We start with a nanobody that lies against a helical surface of its target, a DUF47 family protein from a Nitrososphaeria archaeon. Nothing here has been assayed: every structure and every effect on binding comes from a model.

Target sequence: MDRSPGDEGFVEAVIDFLVGVWFLLSEMANLLRRFSMSMEGDLRLHAALASNRLSLLAKNLEDGLSYLGADFLKILSFESLKKEYGTYMAEILEKMAEFLSAFSGRLKAPEAIDVGEEIREFEDAITIAINAFSRIREMVSEYRDDKRAALLTFLLNDLVSDLRLIGVRLQQAKYQLGIP

Starting nanobody: QVQLQESGGGLVQAGGSLTLSCAVSGLTFSDYAMGWFRQAPGKEREFVAAISSGDGSTYYTDSVKGRFTISRDNAKNTVFLQMNSLKPEDTAVYYCAATIFSGIVFGDFRKLIDYWGQGTQVTVSS

Predicted structure:
Amino acid sequence: MDRSPGDEGFVEAVIDFLVGVWFLLSEMANLLRRFSMSMEGDLRLHAALASNRLSLLAKNLEDGLSYLGADFLKILSFESLKKEYGTYMAEILEKMAEFLSAFSGRLKAPEAIDVGEEIREFEDAITIAINAFSRIREMVSEYRDDKRAALLTFLLNDLVSDLRLIGVRLQQAKYQLGIP
Amino acid sequence: QVQLQESGGGLVQAGGSLTLSCAVSGLTFSDYAMGWFRQAPGKEREFVAAISSGDGSTYYTDSVKGRFTISRDNAKNTVFLQMNSLKPEDTAVYYCAATIFSGIVFGDFRKLIDYWGQGTQVTVSS
């Protein structure tokens, strides 16, 4: 059954999904910030810039979600997202959490970090996220009877746009660090 | 080598109280968010409470709000769980957990946990 106009359950699931995205982006920014403080030279600068870009993205998302009245504590459960409307969204959050966890684990052995591999991992994650957020944006844009759908569409557009810019900045970082 | 060692478990009557402790070594304790999980027989491990590394914000699962209090002492590298008004359904093995991420606010984000303790048994008799 396709989604019908006025299905507030799906729109609420998108809000909850974006709270999860906000949390995971915020945690990635925090992790990169801590990583940058243990690094030197151009790598330190690029890690700090990536952290700042993610922090700004998360802050913009937080502001939009606050305007929508989102419950930031509600992100404590995948179960609320796994109802009939949110299985895909829950899978995306799981993939983001897995990426974050794996990156954190590699940072426990900083002497073994391959910066080129890390940048490629981030590029791949950004591509997957852009595709997922674009799909969700298309789906929520069809809920024209719900006044929140227009703002959610704009938030998802901004998220995709900012991730594309971050992807461009990663390409620039590879060049400046001498990484093929 | 990181070690998380729980203590303070035992047998207690319903309505009673216990304080769990978790001593942590091998990491920079003030950088880690700390939490408690529990596992009842035949069930999956579930989130109970967390305390952030930064501002000390605390988070609780609904079934323990108002009854359990998590706290930390960074000078002693120790996290505590004060359990009051205990019920038979609180019976479980309680696990200490540590994560570099701020707060363990997500029951289903257990993939973000870096280290686990061995667990301590809490049994609440009716």
């Amino acid at each position: 059954m396709d989604r019908s106009p006025g299905d507030e359950g799906f729109v609420e699931a998108v809000i909850d999904f974006l709270v999860g995205v906000w949390f995971l982006l915020s945690e990635m920014a925090n992790l990169l910030r801590r990583f940058s403080m243990s690094m030197e030279g151009d790598l330190r600068l690029h890690a700090a810039l990536a952290s700042n870009r993610l922090s700004l993205l998360a802050k913009n998302l937080e502001d939009g979600l606050s305007y929508l009245g989102a419950d930031f504590l509600k992100i404590l459960s995948f179960e609320s997202l796994k109802k009939e409307y949110g299985t895909y969204m829950a899978e995306i959050l799981e993939k983001m959490a897995e990426f974050l966890s794996a990156f954190s684990g590699r940072l426990k052995a900083p002497e073994a970090i391959d910066v080129g591999e890390e940048i490629r991992e981030f590029e791949d994650a950004i591509t997957i996220a852009i595709n997922a957020f674009s799909r969700i944006r298309e789906m929520v844009s069809e809920y024209r009877d719900d006044k929140r759908a227009a703002l959610l569409t704009f938030l998802l557009n901004d998220l995709v746009s900012d991730l594309r810019l971050i992807g461009v900045r990663l390409q620039q970082a590879k060049y400046q660090l001498g990484i093929p | 080598q990181v070690q998380l060692q729980e203590s303070g478990g035992g047998l207690v009557q319903a309505g009673g109280s216990l304080t769990l402790s978790c001593a942590v070594s091998g990491l920079t304790f003030s950088d880690y968010a700390m939490g408690w999980f529990r596992q009842a027989p035949g069930k999956e491990r579930e989130f109970v409470a967390a305390i952030s590394s930064g501002d000390g914000s605390t988070y609780y699962t609904d079934s323990v709000k108002g009854r359990f209090t998590i706290s930390r002492d960074n000078a002693k590298n120790t996290v505590f769980l004060q359990m009051n008004s205990l019920k038979p359904e609180d019976t479980a093995v309680y696990y200490c957990a540590a994560t570099i991420f701020s707060g363990i606010v997500f029951g289903d984000f257990r993939k973000l946990i870096d280290y686990w303790g061995q667990g301590t048994q809490v049994t609440v008799s009716s």

Numbering runs sequentially along each chain, without an antibody scheme. The binder's CDR3 loop makes most of the contact. Its Phe101 and Leu112 meet around the target's Leu100, while its Phe109 occupies a hydrophobic patch by the target's Phe23. Toward the edges, the binder's Asp31 and Ile100 reach the target's Arg34, and its Asp114 pairs with the target's Lys108. Each design edits the baseline, meaning the best binder so far.

## Design 1: position 101

We begin with F101V. The binder's Phe101 rests against the target's Glu27, Leu31, Leu100 and Ser104. Compared with the baseline, the binder carrying F101V shows a predicted loss of affinity. No reliable pose emerges, but valine is probably too short to span the surface the ring covers.

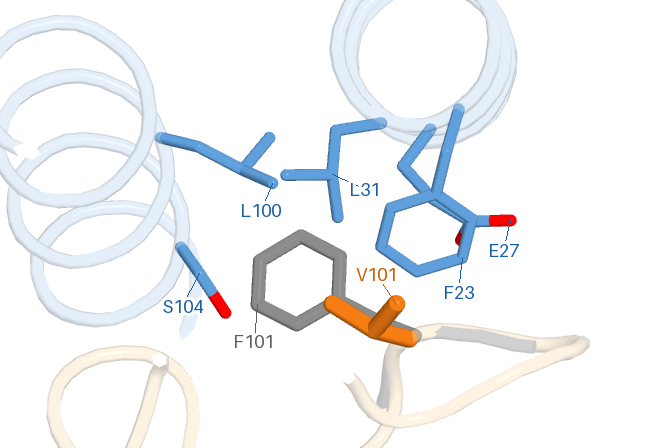
F101V near the target's Glu27, Leu31, Leu100 and Ser104, with the old side chain gray, the new one orange and target residues blue. These views use one predicted model apiece and draw its polar contacts as dashes; the text follows the consensus of the predictions, so the two can differ.

## Design 2: positions 59, 100, 105 and 109

Next come Y59F, I100V, V105P and F109L. The binder's Tyr59 has no lasting contact, its Ile100 touches the target's Arg34, and its Val105 touches Phe23. Its Phe109 lies against the target's Phe23, Leu24, Phe78 and Ala97.

This variant is predicted to bind less avidly than the baseline, and its placement is uncertain. Smaller side chains may loosen the packing, or proline may distort the loop; we cannot separate these effects.

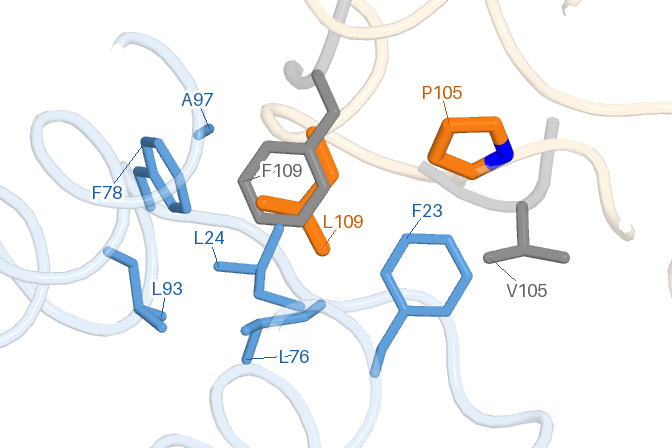
F109L and V105P beside the target's Phe23, Leu24, Phe78 and Ala97.

## Design 3: positions 100, 101, 103 and 111

Here we have I100S, F101A, G103S and K111S. The binder's Ile100 and Phe101 sit as before, and its Gly103 has no regular partner. Its Lys111 leans on the target's Glu98 and hydrogen-bonds through the backbone to the target's Ser101.

In the model, this variant may well bind less tightly than the baseline. There is no trustworthy pose, though trimming several contacting side chains together plausibly removes too much interface.

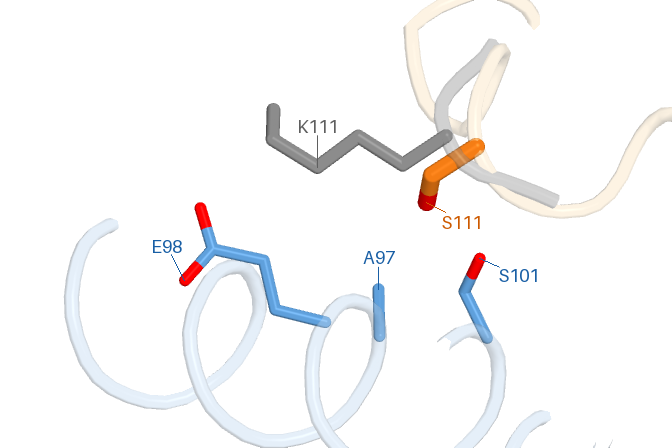
K111S near the target's Ala97, Glu98 and Ser101.

## Design 4: position 102

Now consider S102F. The binder's Ser102 makes a backbone hydrogen bond to the target's Glu27. With S102F, the modelled association seems to deteriorate. The binder finds no dependable position, perhaps because a large ring crowds the loop's close approach to that glutamate.

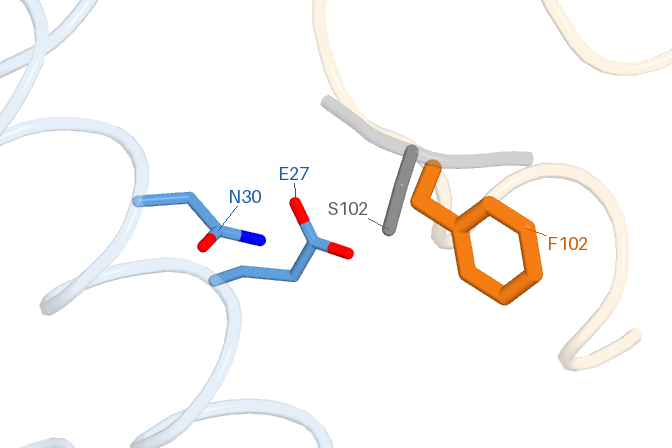
S102F beside the target's Glu27 and Asn30.

## Design 5: position 108

The edit is D108A. The binder's Asp108 touches the target's Phe78 and hydrogen-bonds to the backbone of Phe78 and Glu79. Relative to the baseline, the binder carrying D108A shows a predicted gain in affinity, so we carry it forward.

Alanine gives up those hydrogen bonds but nestles against the target's Ile75 and Phe78. The binder's Phe109 also reaches Ile75, and its Tyr59 picks up the target's Leu76. Burying a carboxylate is costly, especially near another acid, so a methyl group likely suits this greasy spot better.

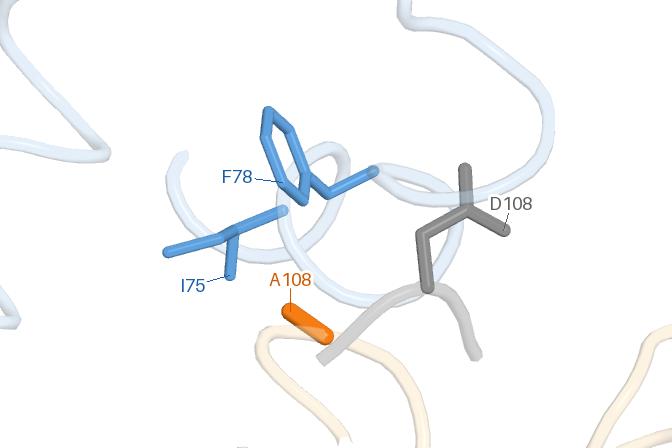
D108A by the target's Ile75 and Phe78, with the old binder laid onto the new pose.

## Design 6: positions 53, 59, 104 and 107

This design combines S53A, Y59H, I104E and G107S. The binder's Ser53 has no consistent contact, its Tyr59 touches the target's Leu76, and its Ile104 touches Phe23 and Leu76. Its Gly107 grazes the target from Ile75 to Glu79.

The variant is expected to bind more avidly and becomes the baseline. The binder's Ala53 and His59 have no stable partners, its Glu104 lies against the target's Phe23 and Ile75, and its Ser107 just brushes Ser77. Elsewhere, the binder's Ser102 gives up a contact with Phe23 and adds a side-chain hydrogen bond to the target's Glu27. That bond may help, but no single edit can take the credit.

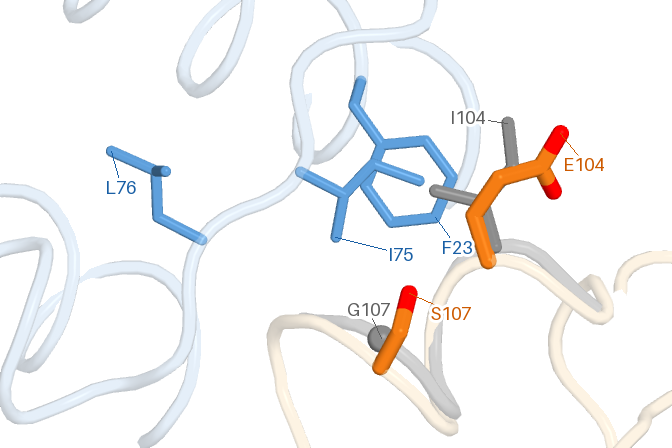
I104E and G107S near the target's Phe23, Ile75 and Leu76.

## Design 7: positions 101, 102, 107 and 114

We turn to F101Y, S102V, S107Y and D114E. The binder's Phe101 still covers the target's Leu31 and Leu100, its Ser102 bonds to Glu27, its Ser107 skims Ser77, and its Asp114 forms a salt bridge with Lys108.

The model suggests this variant may well bind far less tightly than the baseline. No convincing pose results. Valine lacks serine's hydroxyl, and the tyrosines add bulk, but any of the edits could contribute.

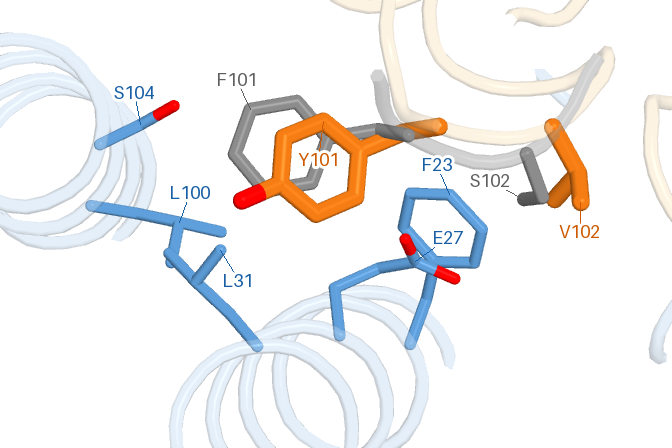
F101Y and S102V near the target's Phe23, Glu27, Leu31 and Leu100, with the variant laid onto the earlier design's pose.

## Design 8: position 109

Next is F109K. In this baseline, the binder's Phe109 sits against the target's Phe23 and Leu24. With F109K, the predicted association seems to deteriorate sharply. The model cannot place the binder with confidence. Lysine probably both forfeits the ring's packing and brings a charge into nonpolar surroundings.

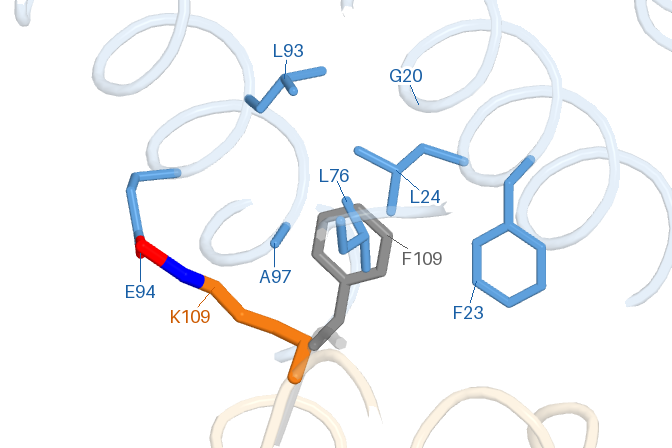
F109K among the target's Phe23, Leu24, Leu93 and Ala97.

## Design 9: position 101

F101R replaces the binder's ring that lies on the target's Glu27, Leu31, Leu100 and Ser104. Against the baseline, the binder carrying F101R shows a large predicted loss of affinity, with no reliable pose. You might imagine arginine pairing with Glu27, but, as with valine, the likely problem is losing a broad hydrophobic face against the leucines.

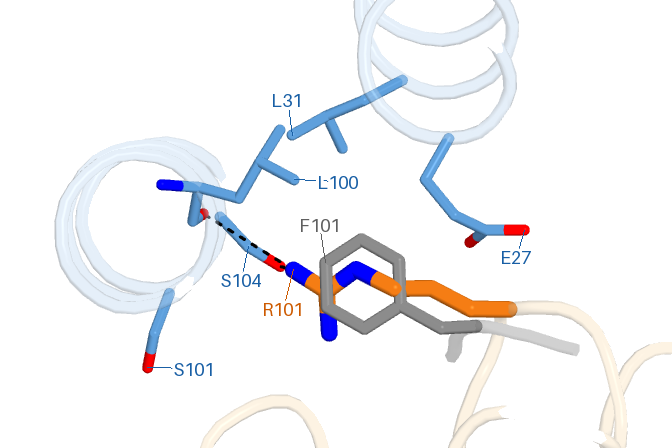
F101R near the target's Glu27, Leu31, Leu100 and Ser104.

## Design 10: positions 101, 107, 109 and 112

These edits are F101Y, S107N, F109Y and L112V. The binder's phenylalanines occupy their hydrophobic patches, its Ser107 grazes the target's Ser77, and its Leu112 contacts the target's Ala97, Leu100 and Ser101.

The variant is expected to bind much less avidly than the baseline, and its pose is unresolved. The tyrosines may bury hydroxyls without partners, and valine may leave a gap, though neither idea is tested separately.

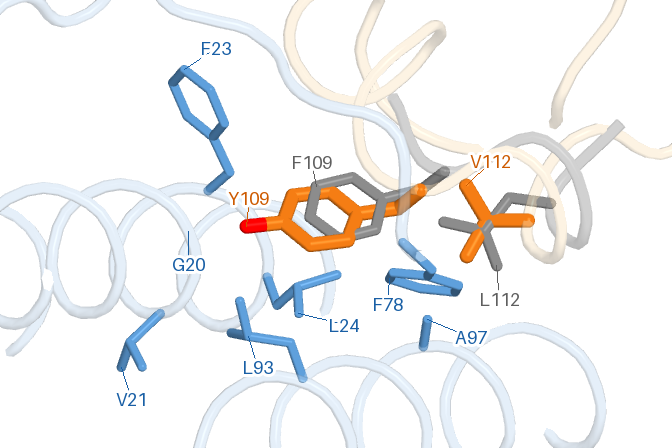
F109Y and L112V near the target's Phe23, Leu24, Phe78 and Ala97.

## Design 11: positions 101, 104, 107 and 108

Now take F101S, E104L, S107G and A108F. The binder's Phe101 sits on the target's leucines, its Glu104 touches Phe23 and Ile75, its Ser107 brushes Ser77, and its Ala108 touches Ile75.

By prediction, this variant may well bind far less tightly than the baseline. Again we have no firm pose. Losing the binder's Phe101 fits the earlier results, but a bulky ring at its position 108 could also interfere.

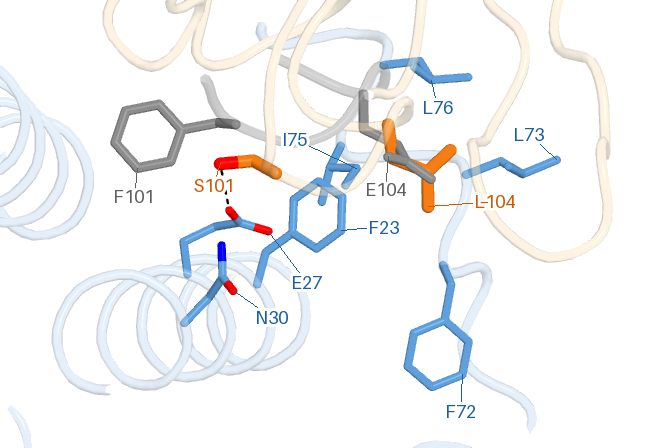
F101S and E104L near the target's Phe23, Glu27, Ile75 and Leu76.

## Design 12: position 102

The edit here is S102T. The binder's Ser102 hydrogen-bonds to the target's Glu27 through both backbone and side chain. With S102T, the modelled association seems to improve greatly, giving us a new baseline.

Threonine keeps those bonds and also packs against Glu27. The binder's Asp31 now rests on the target's Arg34, its His59 reaches Leu76, and its Glu104 shifts from Ile75 to Leu76. The added methyl probably fills a little space and steadies the loop while the hydroxyl stays engaged.

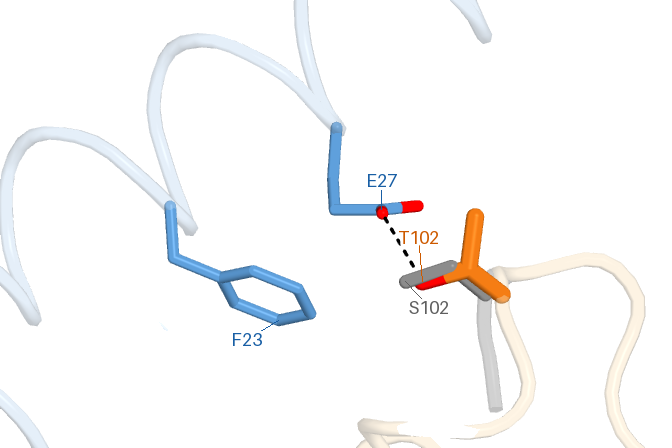
S102T beside the target's Phe23 and Glu27.

## Design 13: position 102

T102I replaces the binder's threonine, which both packs against and hydrogen-bonds to the target's Glu27. The binder carrying T102I shows a large predicted drop in affinity from the baseline.

Isoleucine touches the target's Phe23 and Glu27 and keeps the backbone bond, but the side-chain bond is gone. The binder's Asp31 also loses its packing and salt bridge with the target's Arg34. Extra hydrophobic contact apparently cannot replace the hydroxyl.

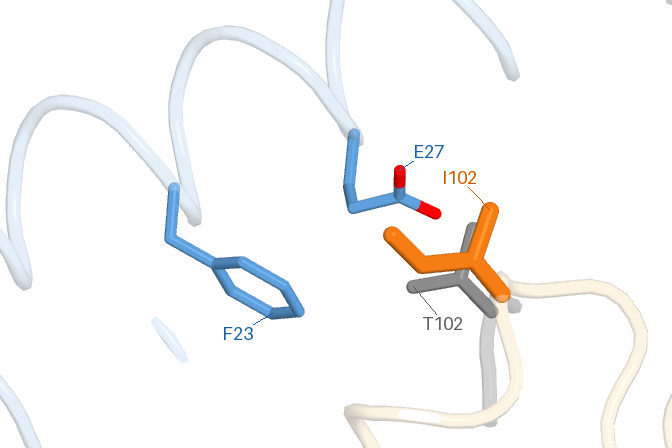
T102I beside the target's Phe23 and Glu27.

## Design 14: position 102

T102E changes the same binder threonine, with its bonds to the target's Glu27. The T102E variant is predicted to bind far less avidly than the baseline.

Glutamate touches the target's Phe23 and Glu27 and retains the backbone bond, but puts a negative charge beside Glu27 in place of a hydrogen-bond donor. Repulsion is a likely cost. The binder's Asp31 and His59 lose their contacts with the target's Arg34 and Leu76, although its Ile100 gains a backbone bond to Arg34 and its Glu104 reaches Ile75.

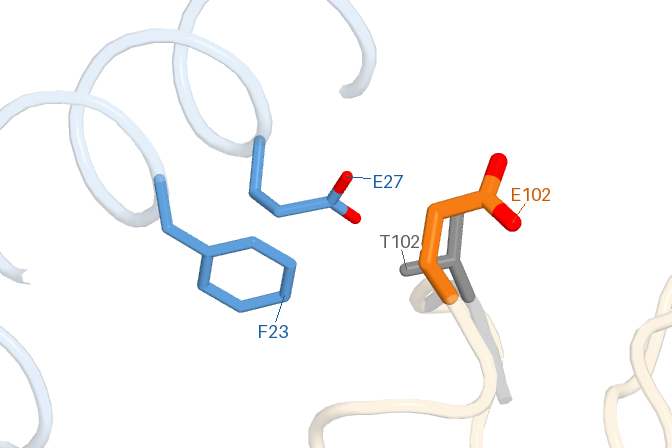
T102E beside the target's Phe23 and Glu27.

## Design 15: position 109

Here the edit is F109L. The binder's Phe109 now lies against the target's Phe23, Leu24 and Phe78. Taken alone, the F109L variant may well bind far less tightly than the baseline, according to the model. No credible pose appears. Leucine is still hydrophobic, so the ring's size and flat shape probably matter too.

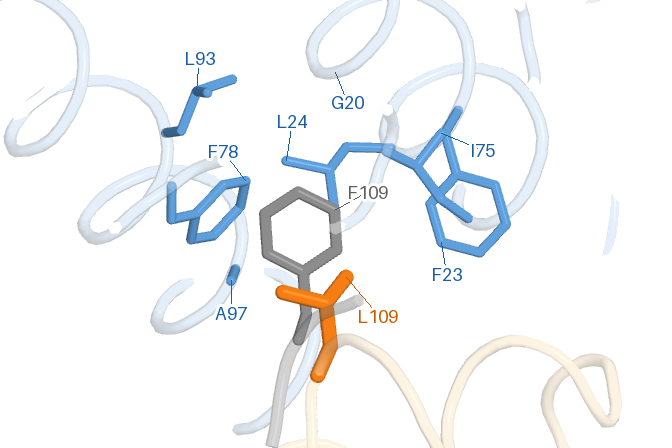
F109L among the target's Phe23, Leu24, Phe78 and Ala97.

## What this target wants

The best binder is design 12, carrying S53A, Y59H, S102T, I104E, G107S and D108A. It has a confidently modelled interface and is predicted to bind far better than our starting nanobody.

Final sequence: QVQLQESGGGLVQAGGSLTLSCAVSGLTFSDYAMGWFRQAPGKEREFVAAISAGDGSTHYTDSVKGRFTISRDNAKNTVFLQMNSLKPEDTAVYYCAATIFTGEVFSAFRKLIDYWGQGTQVTVSS

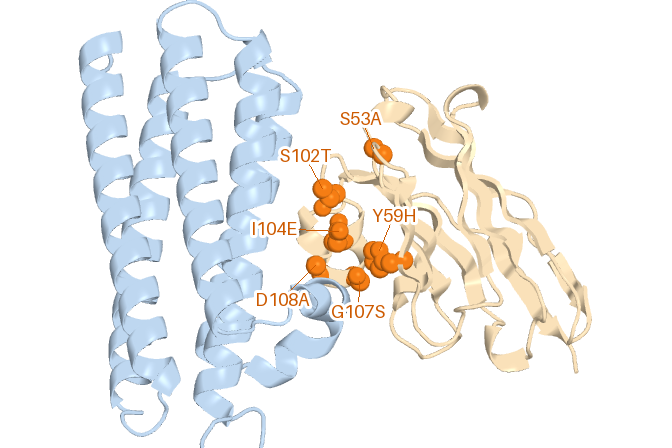
The whole final complex, with the target pale blue, the binder pale orange and side chains that differ from the start as orange spheres.

The predictions favor phenylalanine at binder positions 101 and 109, one over the target's Leu31 and Leu100, the other against its Phe23, Leu24 and Phe78. At binder position 102 they favor a small hydroxyl-bearing side chain facing the target's Glu27, with threonine ahead of serine. At binder position 108, alanine is preferred to aspartate beside the target's Ile75, and the final loop's backbone bonds to the target's Glu79.

Around this core, the binder's Leu112 packs against the target's Leu100, and its Asp31, Lys111 and Asp114 form salt bridges with the target's Arg34, Glu98 and Lys108, respectively. None of these was edited alone, so their importance is less certain. The predictions argue against shrinking or charging either of the binder's anchoring phenylalanines, and against putting a bulky hydrophobic or acidic side chain at its position 102.